The target is a YchJ-like middle NTF2-like domain-containing protein from Alphaproteobacteria.

Target sequence: MSASCPCQSGKDFAACCQPFLESRALPETAEQLMRSRYSAYATKQLEYLKDTLWPRYQKSFSAVDTAAYLEQTQWVGLEILSTEKGLASDAIGSVLFCAKYIAQGKFGEQRELSLFKKRKGRWYYVEPLQEGSRL

Starting nanobody, numbered sequentially along the chain: QVQLVETGGGLVQPGGSLRLSCTASGFTIDDFTMNWVRQAPGKGLEWLSSIYPYSGSKTYADSVKGRFTISRDNAKNTLYLQMNSLQPDDTAVYFCARGLFPGFSGAFAYWGQGTQVTVSS

All structures and effects on binding described here come from computational prediction, not laboratory measurement.

## Step 1: two arginines

What happens when the binder takes on T59R and G103R?

Prediction: binding is expected to weaken. In the starting binder, T59 rests against target Q130, and the G103 backbone hydrogen-bonds to target Y125. The variant cannot be placed reliably, so crowding by the long arginines is only a guess. The start remains the running best.

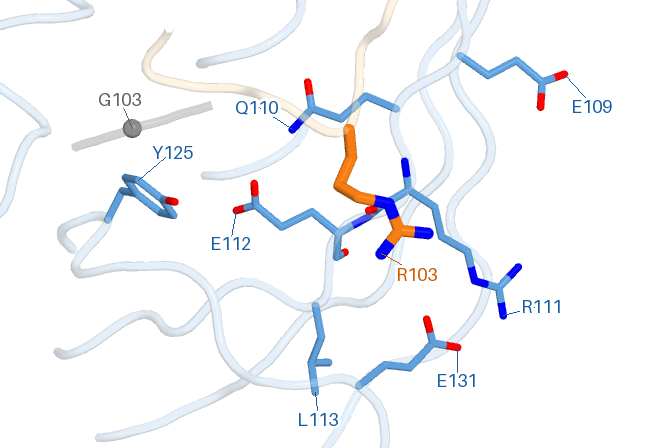
G103R overlaid on the earlier pose near target Q110, E112 and Y125, with the old residue gray, the new one orange and the target blue. Dashes in these pictures mark polar contacts in a single prediction; only those that persist from model to model count as bonds in the text.

## Step 2: histidine and asparagine

Do Y52H and P102N make a difference?

Prediction: computed binding is essentially unchanged. Binder H52 keeps the tyrosine's contact with target P128, while position 102 trades target Y57 for L53. A hydrogen bond appears between binder S55 and target E127, perhaps offsetting the one lost between binder G103 and target Y125.

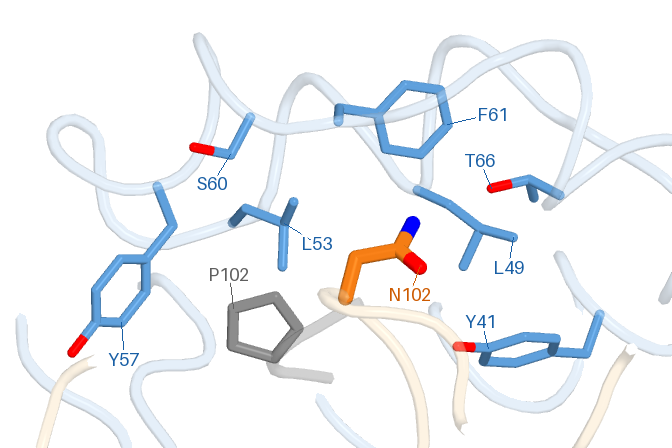
P102N among target L53, Y57 and S60.

## Step 3: two tyrosines

How does the binder fare with F101Y and G106Y in its CDR3 loop?

Prediction: modelled affinity stays about level. The binder's ring at 101 still lies against target L53 and F61. Binder Y106 leans on target Q110, replacing the glycine's backbone hydrogen bonds to target Y69 and Q110, which therefore seem dispensable here.

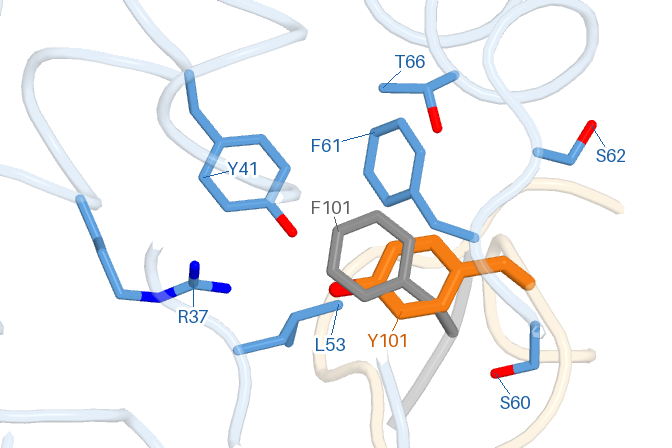
F101Y beside target Y41, L53 and F61.

## Step 4: glycine and serine

What comes of Y52G and P102S?

Prediction: there is no clear predicted gain or loss. The binder largely gives up its packing against target P128 from position 52 and target Y57 from position 102. A new hydrogen bond from binder S55 to target E127 may compensate.

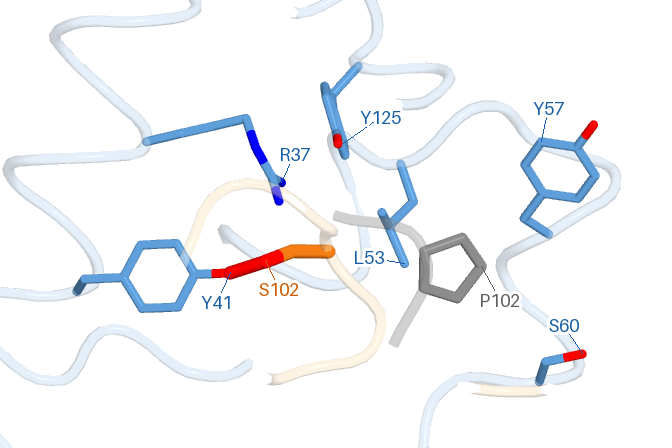
P102S near target R37, L53, Y57 and Y125.

## Step 5: lysine and isoleucine

Does pairing Y52K with G103I change anything?

Prediction: expected affinity is much the same. Binder position 52 exchanges packing on target P128 for a salt bridge to target E127. Binder I103 contacts target Y57, where the glycine had bonded to target Y125, and binder P102 moves from that Y57 to target S60. The exchanges appear to balance.

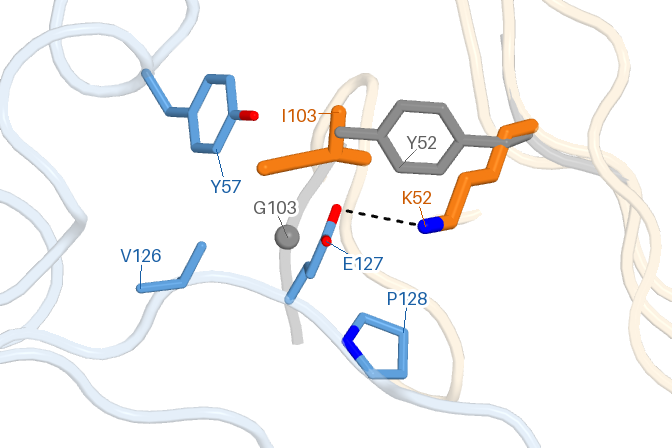
G103I and Y52K near target Y57 and E127, with the old binder overlaid on the new pose.

## Step 6: replacing phenylalanines

What if F104M and F108V remove two aromatic rings?

Prediction: computed binding holds steady. Binder F104 nestles among target M34, Y38, Y41, W75, F97 and A99, and methionine retains only Y41. Binder position 108 hardly reaches the target either way. That hydrophobic cluster may contribute less than its appearance suggests.

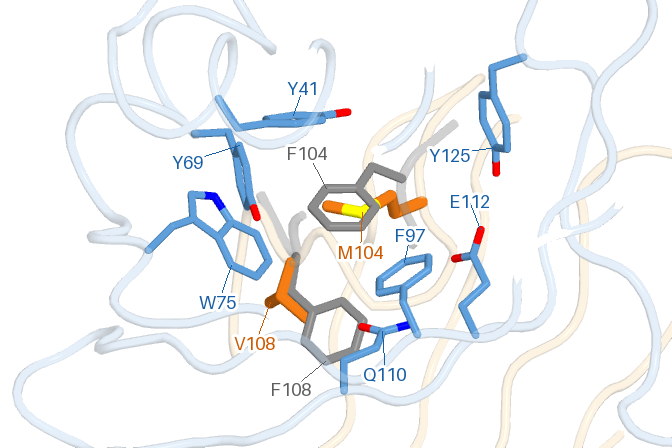
F104M and F108V with target Y41, Y69, W75 and F97.

## Step 7: leucine and methionine

How do T59L and G106M play out?

Prediction: modelled binding is about the same. Binder L59 extends the threonine's contact with target Q130 to P128 and L129. Binder M106 only grazes target Q110 and lacks the glycine's backbone hydrogen bonds, possibly cancelling the added packing.

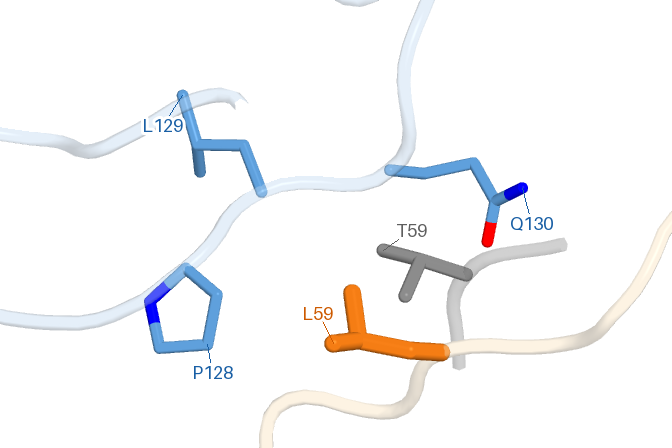
T59L alongside target P128, L129 and Q130.

## Step 8: phenylalanine and methionine

What is the effect of Y52F with L100M?

Prediction: expected binding is effectively unchanged. Binder F52 keeps target P128 and also meets Y57 and E127. Binder M100 sits against target T66 and Y69 just as leucine does, consistent with their similar size and hydrophobicity.

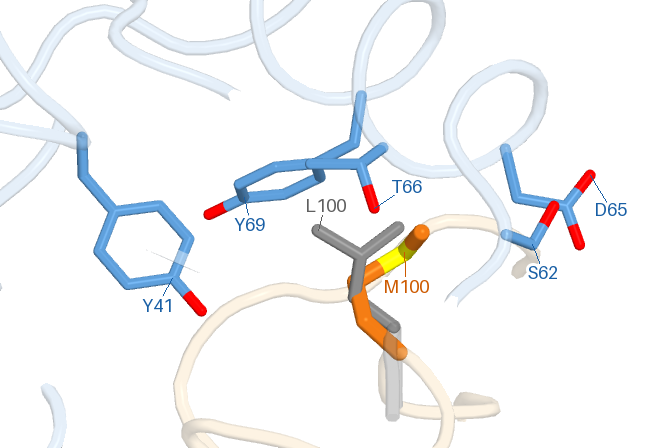
L100M next to target D65, T66 and Y69.

## Step 9: threonine and glycine

Where do S55T and P102G take the design?

Prediction: computed affinity is comparable. Binder T55 presses against target E127, which serine only brushes. Binder G102 swaps proline's packing on target Y57 for a backbone hydrogen bond to target R37, with no evident net benefit.

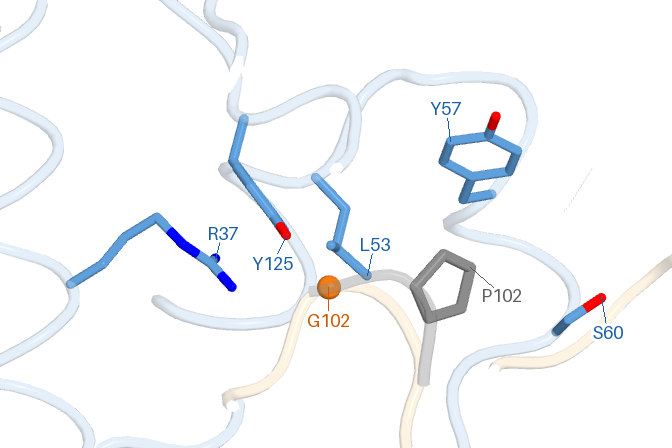
P102G near target R37, L53 and Y57.

## Step 10: asparagine and methionine

What follows from combining L100N and F104M?

Prediction: the pair is predicted to destabilize the complex, leaving the start as the running best. No dependable pose emerges, so the new contacts are unknown. Since F104M is tolerated in step 6, suspicion falls on polar N100, which may poorly replace the binder's leucine against target T66 and Y69.

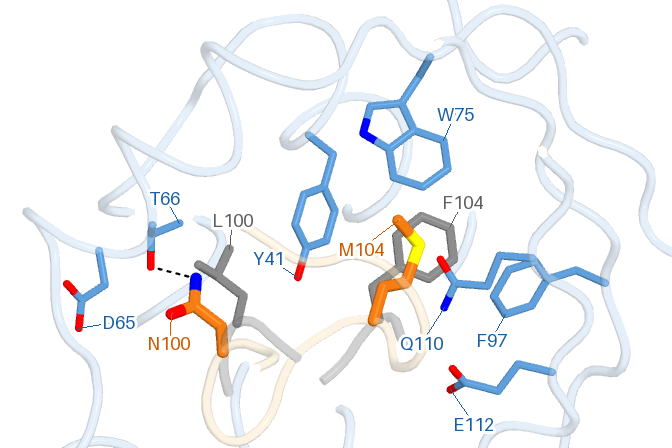
F104M and L100N with target Y41, T66, W75 and F97.

## Step 11: aspartate and isoleucine

How does the complex respond to G99D and F101I?

Prediction: this is a large predicted gain, and the variant becomes the running best. Binder I101 packs against target Y41, whereas phenylalanine lay on L53 and F61. Binder position 99 makes no lasting target contact before or after.

The nanobody also shifts, bringing D30 and D31 of its CDR1 into salt bridges with target R56. It gives up the salt bridge from its R98 to target D65 and the backbone hydrogen bond from its L45 to target F107. The mutations may reshape CDR3 to allow this seating, but neither can be credited alone.

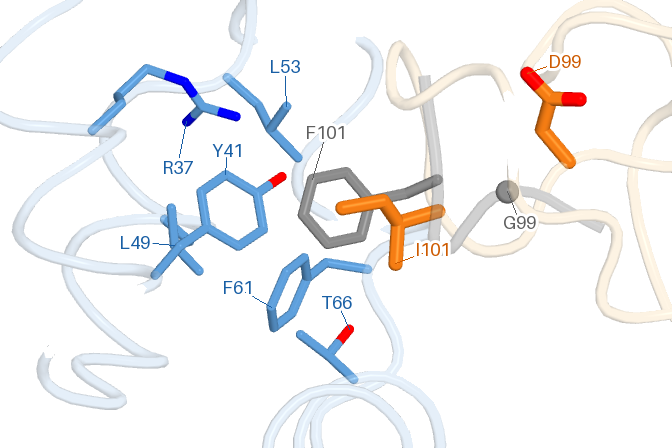
F101I and G99D with target Y41, L53 and F61.

## Step 12: positions 58 and 104

What do K58T and F104G do on this new background?

Prediction: modelled affinity is higher, and both mutations carry forward. Binder position 58 only skims target Q130 in either form. Binder F104, which in the shifted pose touches target Y41 and Q110, gives way to a glycine whose backbone hydrogen-bonds to target Y125, taking over from binder G103. Flexibility may suit this spot better than bulk.

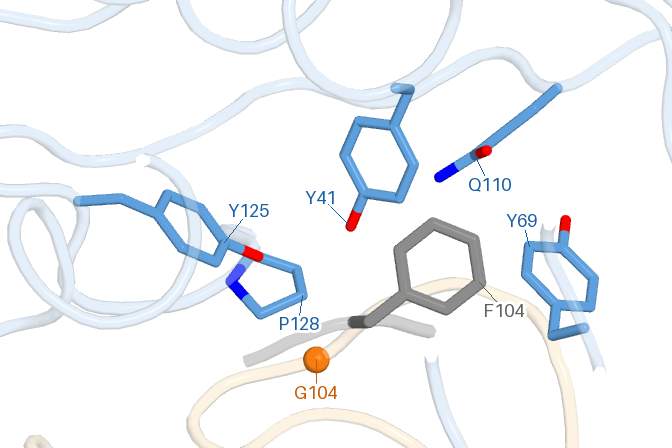
F104G near target Y41, Q110 and Y125.

## Step 13: positions 31 and 103

What happens with D31Y and G103N?

Prediction: computed binding is sharply reduced, so the running best stands. Binder D31 forms salt bridges with target R56 and K59 and a hydrogen bond to S60. Tyrosine offers only packing against target R56 and Y57. Binder N103 packs and hydrogen-bonds with target Y125, which glycine scarcely reaches, so the lost charge is a plausible cause, though not an isolated one.

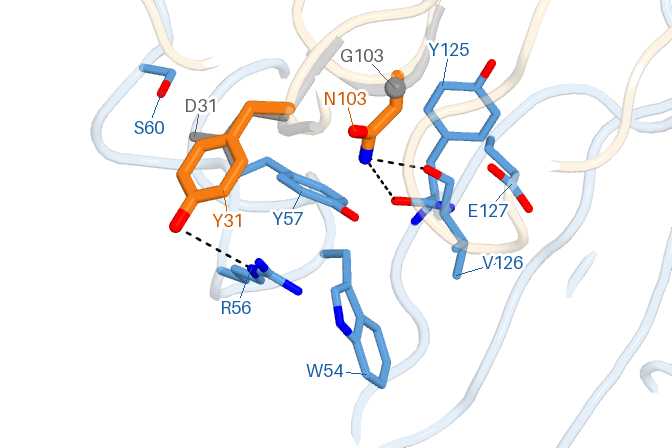
G103N and D31Y with target R56, Y57, S60 and Y125.

## Step 14: positions 53 and 103

How do P53H and G103Y compare with the running best?

Prediction: they bring a large predicted loss and are not kept. Binder H53 retains proline's contacts with target Y57 and E127 and adds a hydrogen bond to the target V126 backbone. Binder Y103, unlike glycine, packs among target Y41, F97 and Y125. Binder Y54 loses its backbone bond to target Y57, but the contacts do not readily explain so large a drop.

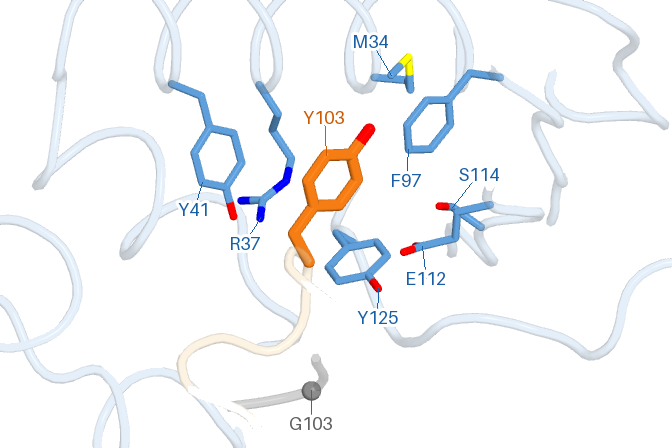
G103Y among target Y41, F97 and Y125, with the old binder overlaid on the new pose.

## Step 15: positions 31 and 54

What if D31Y comes with Y54N?

Prediction: expected affinity is far lower, and the running best stays. Binder Y31 again forfeits the salt bridges to target R56 and K59. Binder Y54 lies against target W54, K117, V126 and E127 and hydrogen-bonds to K117, while the smaller asparagine keeps only a backbone bond to E127. Both losses could matter.

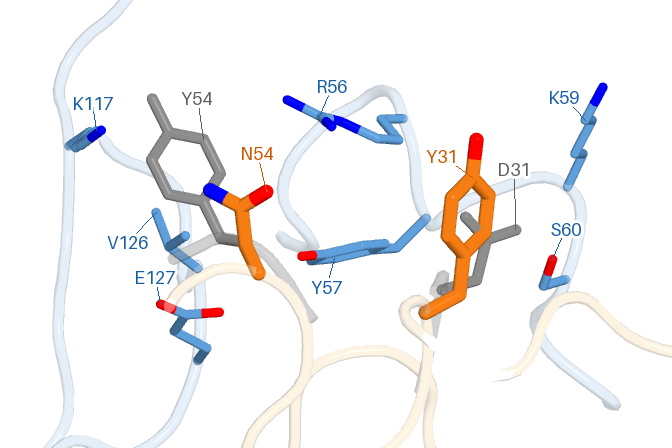
Y54N and D31Y with target R56, K59, K117 and E127.

## Step 16: glutamine and lysine

What results from A107Q and Y110K?

Prediction: the pair is predicted to strengthen binding and joins the running best. Binder Q107 rests on target Y69, as alanine does. Binder K110 turns the tyrosine's hydrogen bond with target D65 into a salt bridge. Charge pairing is a reasonable explanation, although glutamine may contribute too.

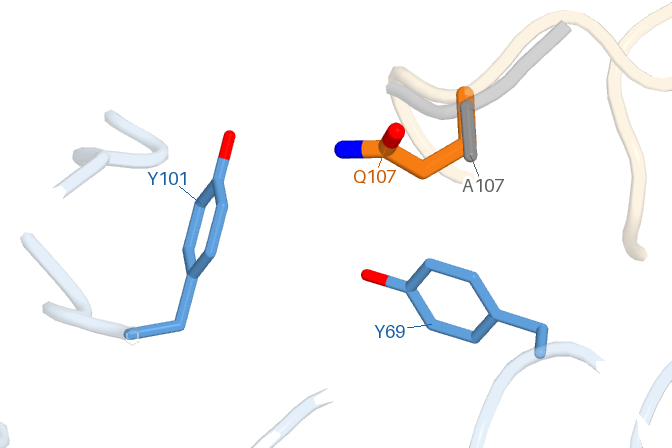
A107Q beside target Y69 and Y101.

## Step 17: positions 105 and 107

How does the design fare with S105L and Q107M?

Prediction: modelled binding is greatly reduced, and neither mutation is kept. Binder L105 reaches target Y41, W75 and F97, and its backbone hydrogen bond moves from target Q110 to Y41. Binder M107 leaves target Y69 for Q110. Binder G104 also loses its bond to target Y125, suggesting that the extra packing disturbs the loop.

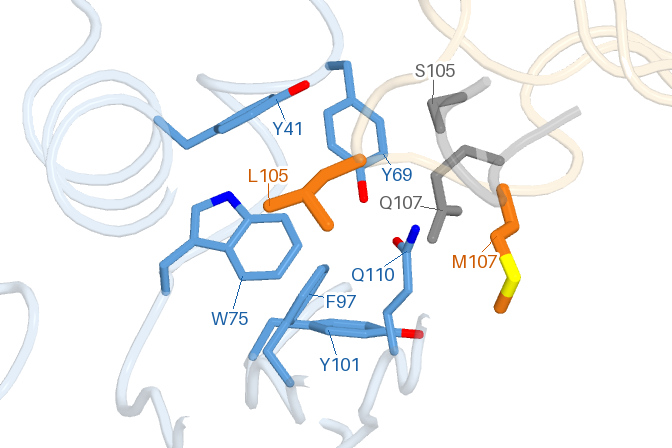
S105L and Q107M among target Y41, Y69, W75 and Q110.

## The resulting design

The best design overall comes from step 16 and carries K58T, G99D, F101I, F104G, A107Q and Y110K. Its predicted affinity is far higher than the start's, and its interface is confidently modelled.

Final sequence: QVQLVETGGGLVQPGGSLRLSCTASGFTIDDFTMNWVRQAPGKGLEWLSSIYPYSGSTTYADSVKGRFTISRDNAKNTLYLQMNSLQPDDTAVYFCARDLIPGGSGQFAKWGQGTQVTVSS

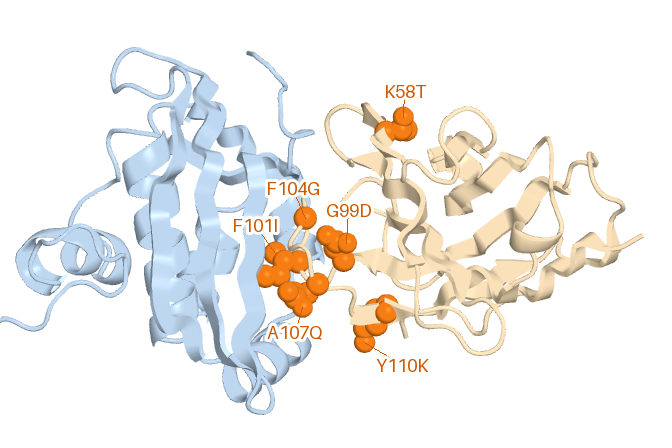
The final complex, with the target pale blue, the binder pale orange and side chains that differ from the start as orange spheres.

## What this target wants from a binder

The predictions favor complementary charges: an acidic binder residue at 31 facing target R56 and K59, and a basic one at 110 facing target D65. In CDR2, they favor a large, hydrogen-bonding aromatic at 54 against target W54, K117 and E127.

In the binder's CDR3, they favor moderately sized hydrophobic side chains, with L100 on target T66 and Y69 and I101 on target Y41 and L53. Small residues follow at 103 to 105, where the binder's backbone bonds to target Y125 and Q110. Binder positions 52 and 102 tolerate variety, at least in the starting pose.

The predictions argue against losing the charge at 31, shrinking 54 or making 100 polar. In the shifted pose they also disfavor bulk at 103 or 105, even when it adds packing around target F97. Because the mutations all come in pairs, each single-position preference remains an inference.